Biochemist: This site on frataxin from Pleistophoridae sets positively charged arginines on a helix beside greasy side chains and exposed loop backbone. How does a nanobody satisfy all three?

The target is: MLQKIADQRSYLTAAHNTLTALEKKLDNDYGEIEHNNNVIEYTVDGVGRYVVSRQPSVMELWVSSPITGPSKFGMVEKKFVEKKNGMEIMKYFEMEMERIKRMLGNR

The starting nanobody is: QVQLQESGGGLVQAGGSLRLSCAVSGISASKLITYWYRQAPGKQRELVAIITILLLTKYADSAKGRFTISRDNTKNTVYLQMDNLKPEDTAVYYCNADNSYGSYWGQGTQVTVSS

Predicted structure:
């Protein structure tokens, strides 16, 4: 019980820090960001809407991409990585931003 | 090992049609974002069309209304249907695709549109 409470507190802190950093990255000219307590929505006209949500019951962050579909990121040492490929969520969004630029005609 | 191989290029009269194929091996084409690029002699390579994993499509202005990108998962192939071809469509056409592991290119197929 005490370990599970400590793990959840660690998750909530890491998730908050990660979503804060992501919000800064998505505060850009390509789209419009909206953040509430549990969800970031990032909407790019002509591409679609990203949804990033906290999933504390499994200590994950979940992303829905209009380009690549759903991805799930588990916490490893205060960072969030996709189990299948080890990609950290911030790097994932760097790749998604390049795809957005291509779709908007910026290559 | 992911490989892309284009085919279907050739010589065609203006107003004609061609269908280019990008055969994908080593991975399901449904797991790739696929692009068609073209490069005419002396010009920069330009993006022609995109098909996403979720089948969203986008086209360059020069291709809209004439070209259609599609994916056939049973044949593991992405197509570019090119209709009402013009001499300015003459170029080498390249299939490009990416995923979280890398970006992959075909070798190109020549399309020549005679007037």
């Amino acid at each position: 019980m005490l370990q599970k409470i400590a793990d959840q507190r660690s998750y909530l802190t890491a998730a908050h820090n990660t979503l804060t950093a992501l919000e800064k990255k998505l505060d850009n000219d390509y789209g419009e960001i909206e953040h509430n307590n549990n969800v970031i929505e990032y909407t790019v006209d002509g591409v679609g809407r990203y949804v990033v949500s906290r999933q504390p019951s499994v200590m994950e962050l979940w992303v829905s991409s209009p380009i690549t579909g759903p991805s799930k990121f588990g916490m490893v040492e205060k960072k969030f990585v996709e189990k299948k490929n080890g990609m950290e969520i911030m790097k994932y969004f760097e790749m998604e931003m390049e795809r957005i630029k291509r779709m908007l005609g910026n290559r | 090992q992911v490989q892309l191989q284009e085919s279907g290029g050739g010589l065609v009269q203006a107003g004609g049609s061609l269908r280019l194929s990008c055969a994908v091996s080593g991975i399901s084409a449904s797991k790739l974002i696929t692009y068609w690029y073209r490069q005419a002699p002396g010009k920069q390579r330009e993006l022609v069309a995109i098909i996403t994993i979720l089948l969203l499509t986008k086209y360059a202005d020069s291709a809209k209304g004439r070209f259609t990108i599609s994916r056939d998962n049973t044949k593991n192939t992405v197509y570019l249907q090119m209709d009402n071809l013009k001499p300015e469509d003459t170029a080498v056409y390249y299939c490009n695709a990416d995923n979280s592991y890398g970006s992959y290119w075909g070798q190109g197929t020549q399309v020549t549109v005679s007037s």

Structural biologist: We can compare mutants against the baseline, the best design so far. Every structure and binding effect here is computed by a model rather than measured. Numbering runs sequentially along each chain, with no antibody scheme.

Biochemist: Take L to A at position 56, in CDR2. The leucine rests on target V47 and M103.

Structural biologist: Predicted affinity decreases, and the model cannot place the binder with confidence. Alanine is probably too short to cover that hydrophobic patch.

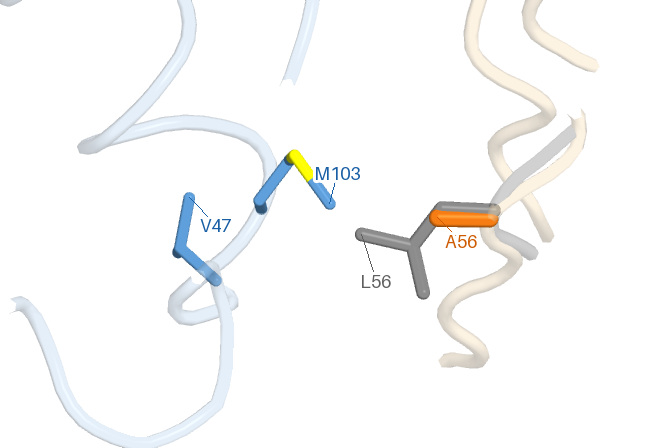
L to A at position 56 beside target V47 and M103, with the old side chain gray, the new one orange and the target blue, as in every close-up. Dashes in these pictures mark polar contacts in a single prediction; the text counts only contacts that most of the models share.

Biochemist: What about L to I at position 54, where CDR2 touches target P66 and G69?

Structural biologist: Predicted affinity holds level. Isoleucine keeps P66 but leaves G69, and binder N99 loses its backbone hydrogen bond to target R99. The similar isomer seems to offer nothing extra, so leucine stays.

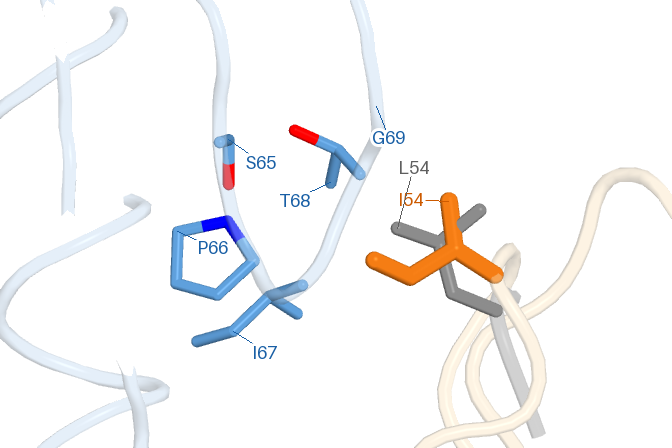
L to I at position 54, with target S65 through G69.

Biochemist: In CDR3, serine hydrogen-bonds to target N85 and lies against M87. What does S to N at position 100 do?

Structural biologist: It makes a far better predicted binder, which becomes the baseline. Asparagine keeps M87 and hydrogen-bonds to target R99 in place of N85, while binder L54 slips off G69. The longer amide likely helps by reaching the arginine.

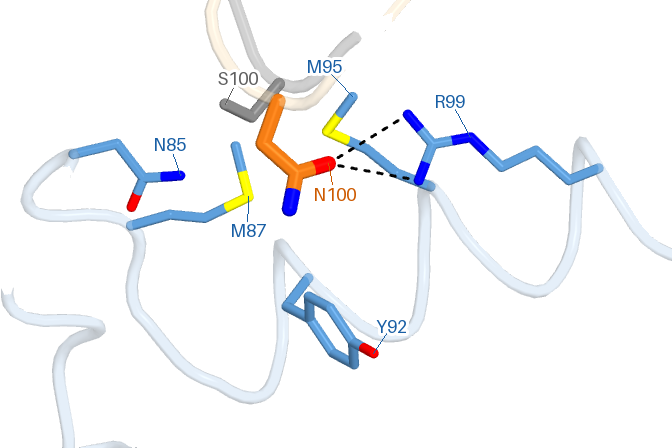
S to N at position 100, with target N85, M87 and R99.

Biochemist: And L to M at position 54? That leucine now touches only target P66.

Structural biologist: Predicted affinity increases, and the swap carries forward. Methionine lies along target P66, I67, T68 and G69, with a backbone-to-backbone hydrogen bond to I67. A flexible, unbranched chain probably follows this loop more closely.

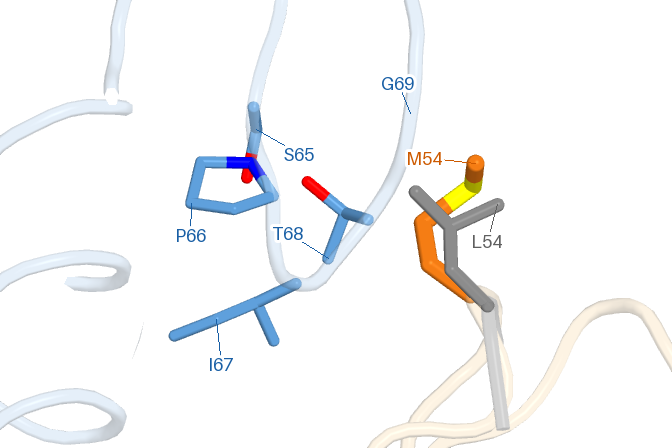
L to M at position 54, with target S65 through G69.

Biochemist: The CDR3 aspartate forms salt bridges with target R99 and R102. How does D to N at position 98 fare?

Structural biologist: It is a poorer predicted binder. Only a hydrogen bond to R99 remains. The shape is nearly unchanged, which points to the missing negative charge.

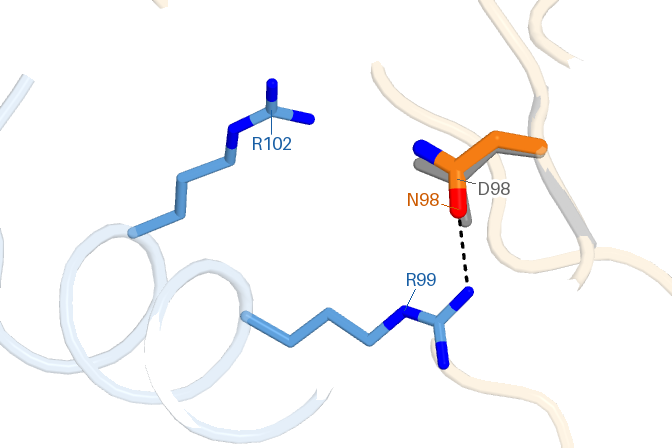
D to N at position 98, with target R99 and R102.

Biochemist: In CDR1, consider I to Y at position 33. Isoleucine contacts target I67, T68 and R99.

Structural biologist: Predicted affinity hardly moves, so the baseline stands. Tyrosine keeps those contacts and hydrogen-bonds to target T68, E96 and R99. Binder T52 gains a bond to the target's I67 backbone, while binder Y101 loses one to the K84 backbone. New hydrogen bonds may merely repay the cost of displacing water.

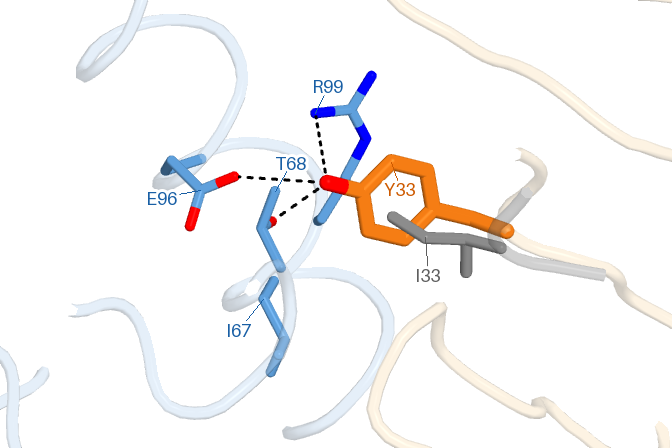
I to Y at position 33, with target I67, T68, E96 and R99.

Biochemist: What happens with L to F at position 56, the leucine on target V47 and M103?

Structural biologist: Predicted affinity decreases sharply. The ring leaves both for target P66, and binder M54 loses its packing and backbone bond with I67. It seems to fit leucine's spot badly and disturb the neighboring loop contacts.

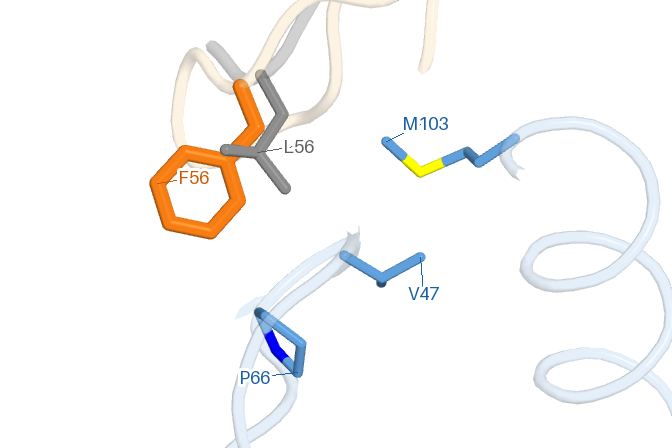
L to F at position 56, with target V47, P66 and M103.

Biochemist: Then Y to F at position 35? Tyrosine both leans on target R102 and hydrogen-bonds to it.

Structural biologist: That mutant is a much poorer predicted binder. The ring still touches R102, but its hydrogen bond is gone. Binder Y37 picks one up to R102, while binder N99 loses its backbone bond to target R99. The arginine apparently needs a polar partner at position 35.

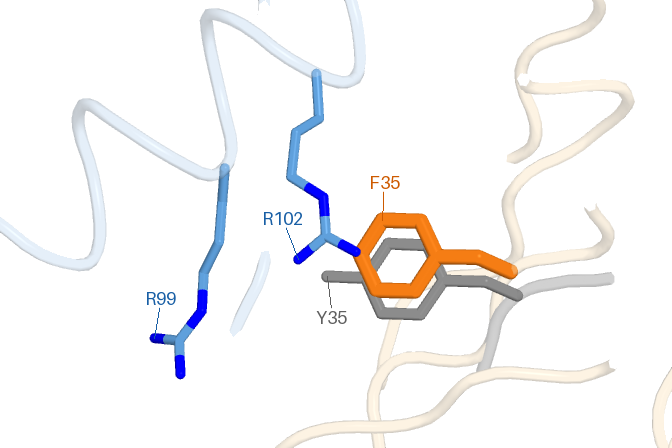
Y to F at position 35, with target R99 and R102.

Biochemist: Consider D to W at position 98, the aspartate paired with target R99 and R102.

Structural biologist: Predicted affinity decreases steeply, and no reliable arrangement of the complex emerges. Tryptophan removes the charge and adds bulk, and both probably hurt.

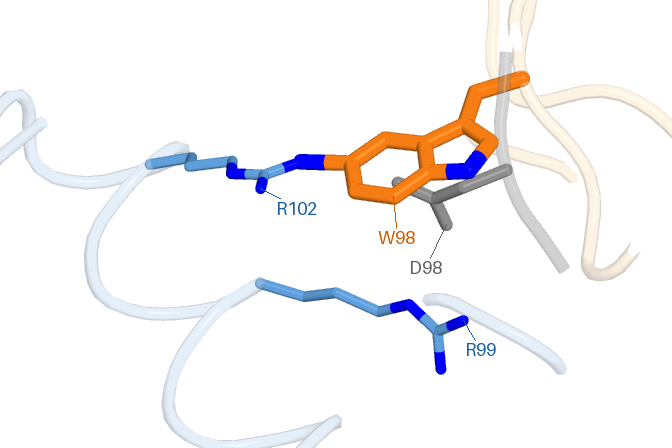
D to W at position 98, with target R99 and R102.

Biochemist: How about L to Y at position 56, again starting from leucine on target V47 and M103?

Structural biologist: It gives a far poorer predicted binder. Tyrosine only grazes V47 and P66, and binder Y101 loses its bond to the target's K84 backbone. Together with alanine and phenylalanine, this suggests the patch suits a medium-sized aliphatic chain.

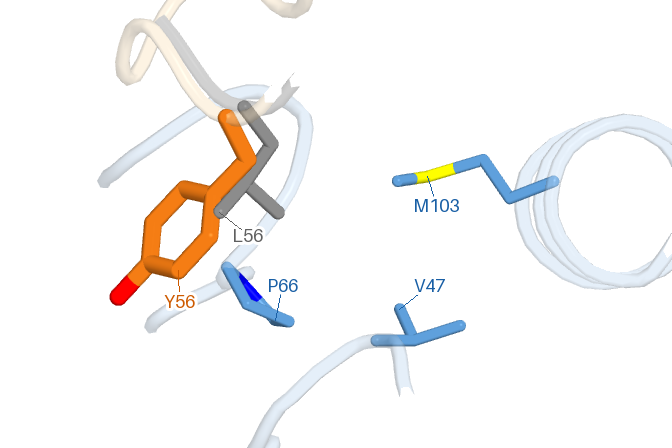
L to Y at position 56, with target V47, P66 and M103.

Biochemist: Binder N99 hydrogen-bonds through its backbone to target R99. What follows from N to R at position 99?

Structural biologist: A large decrease in predicted affinity. The new arginine finds no lasting partner. Binder N100 shifts from target M87 and R99 to N85, and binder Y101 trades its K84 backbone bond for contact with M87. Positive charge near the target's arginines may unsettle CDR3.

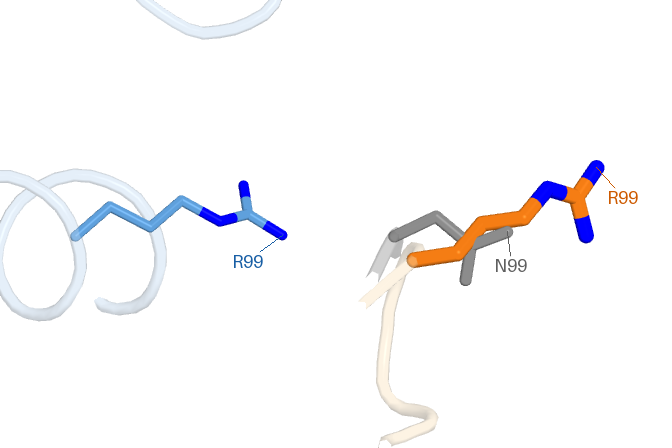
N to R at position 99, with target R99.

Biochemist: And D to E at position 98, where aspartate bridges target R99 and R102?

Structural biologist: Predicted affinity increases, making this the baseline. Both salt bridges persist, although binder N99 and Y101 lose their backbone-mediated bonds to target R99 and K84. The contacts alone don't explain the gain; glutamate's extra reach may improve the geometry.

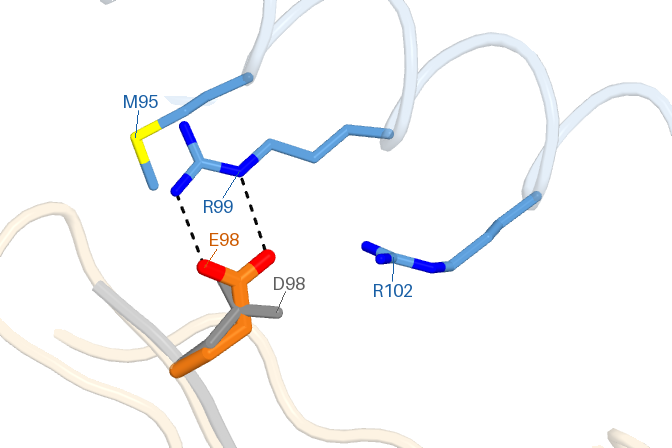
D to E at position 98, with target M95, R99 and R102.

Biochemist: In CDR2, threonine nestles against target I67 and M103. What of T to N at position 52?

Structural biologist: The mutant is a poorer predicted binder. Asparagine keeps I67 and hydrogen-bonds to the target's P66 backbone, but gives up M103. That bond probably cannot replace the lost hydrophobic contact.

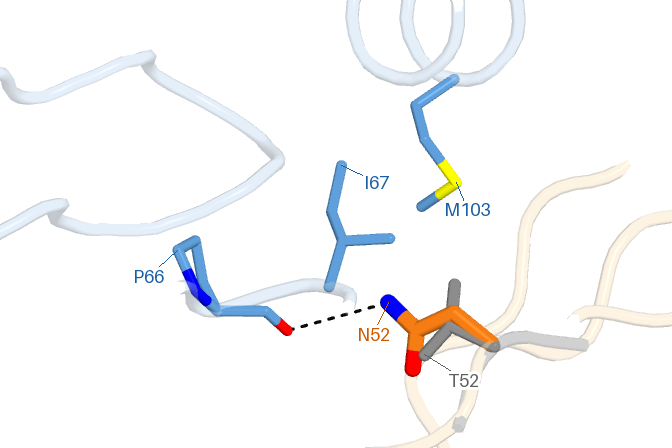
T to N at position 52, with target P66, I67 and M103.

Biochemist: What does Y to R at position 101 do? The tyrosine sits against target N85.

Structural biologist: Predicted affinity is essentially unchanged, and tyrosine stays. Arginine just brushes target K84 and N85, so this position probably contributes little.

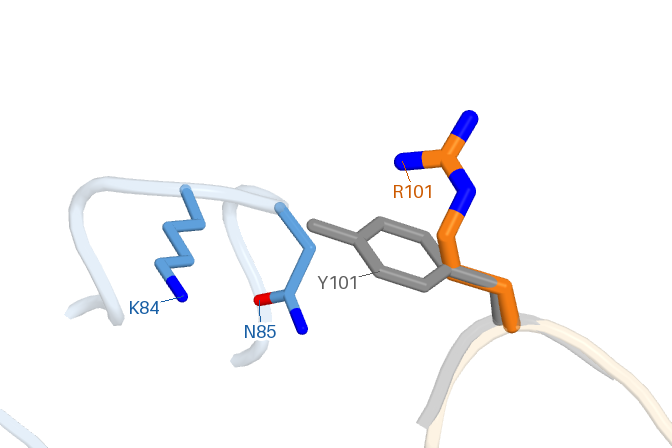
Y to R at position 101, with target K84 and N85.

Biochemist: Take M to Y at position 54. Methionine runs along target P66 through G69 and bonds to the I67 backbone.

Structural biologist: Here predicted affinity decreases. Tyrosine touches just P66 and G69, and both it and binder I53 lose the backbone bond to I67. Binder N100 also moves from target M87 to Y92. The rigid ring likely pries the backbones apart.

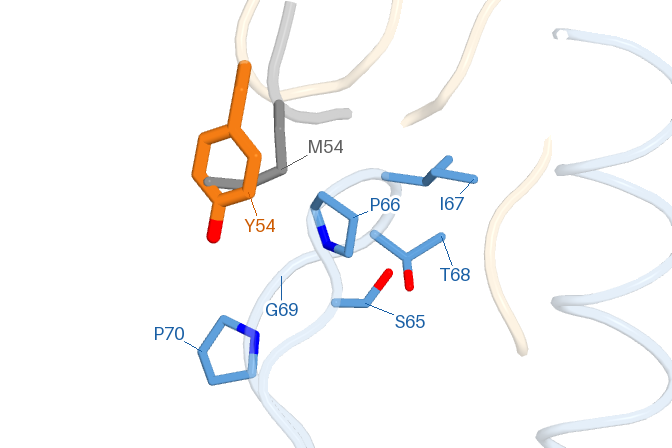
M to Y at position 54, with target S65 through P70.

Biochemist: And Y to D at position 35, replacing the tyrosine that packs against and hydrogen-bonds to target R102?

Structural biologist: It is an equally good predicted binder, or nearly so, and the baseline stands. Aspartate forms a salt bridge with R102; binder N100 gains target M95, and binder I33 loses T68. Given the phenylalanine result, an oxygen for R102 seems to matter more than a ring.

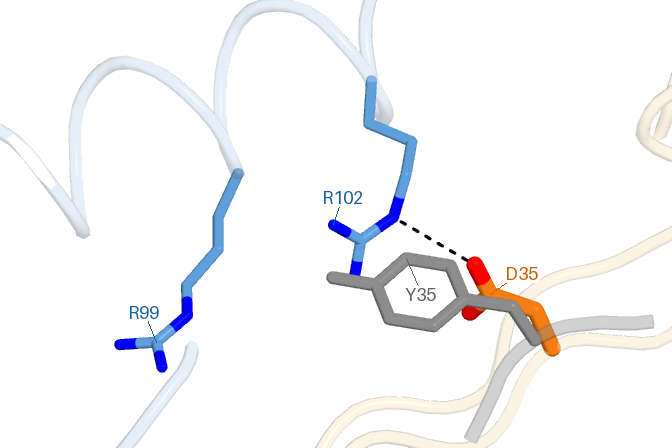
Y to D at position 35, with target R99 and R102.

Biochemist: How does T to R at position 52 fare, given threonine's contacts with target I67 and M103?

Structural biologist: Predicted affinity decreases greatly, with no dependable binding position. A long, charged chain presumably cannot fit this tight, greasy spot.

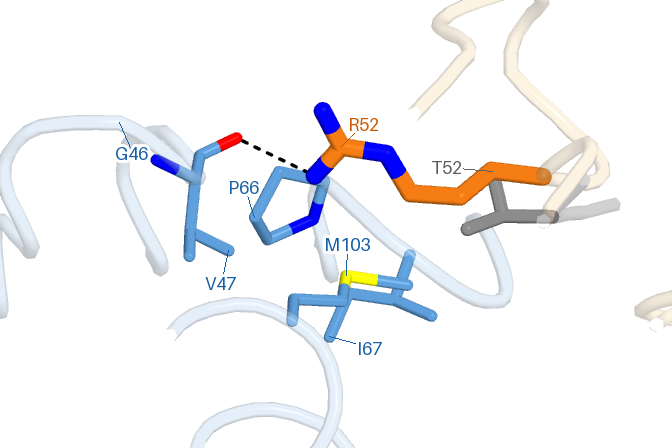
T to R at position 52, with target V47, P66, I67 and M103.

Biochemist: Which design comes out best overall?

Structural biologist: The one carrying S to N at position 100, L to M at position 54 and D to E at position 98. It is a far better predicted binder than the start, with a confidently modelled interface.

Its sequence is: QVQLQESGGGLVQAGGSLRLSCAVSGISASKLITYWYRQAPGKQRELVAIITIMLLTKYADSAKGRFTISRDNTKNTVYLQMDNLKPEDTAVYYCNAENNYGSYWGQGTQVTVSS

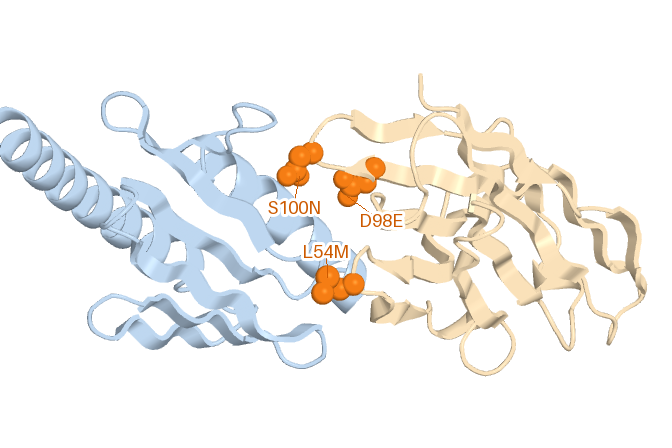
The final complex, with the target pale blue, the binder pale orange and the side chains changed from the start as orange spheres.

Biochemist: So what does this target want from a binder?

Structural biologist: The predictions favor oxygen-bearing partners for target R99 and R102: an acid at binder position 98, preferably glutamate, asparagine at 100, and tyrosine or aspartate at 35. For the hydrophobic surface around target V47, I67 and M103, they favor leucine at 56 and compact threonine at 52. Flexible methionine at 54 suits the P66 to G69 loop, where it and binder I53 make backbone bonds. Positions 33 and 101 each tolerate the swap tried. The predictions argue against aromatic rings at 54, 56 and 98, alanine at 56, asparagine at 52, arginine at 52 or 99, and removing either the charge at 98 or the polar group at 35.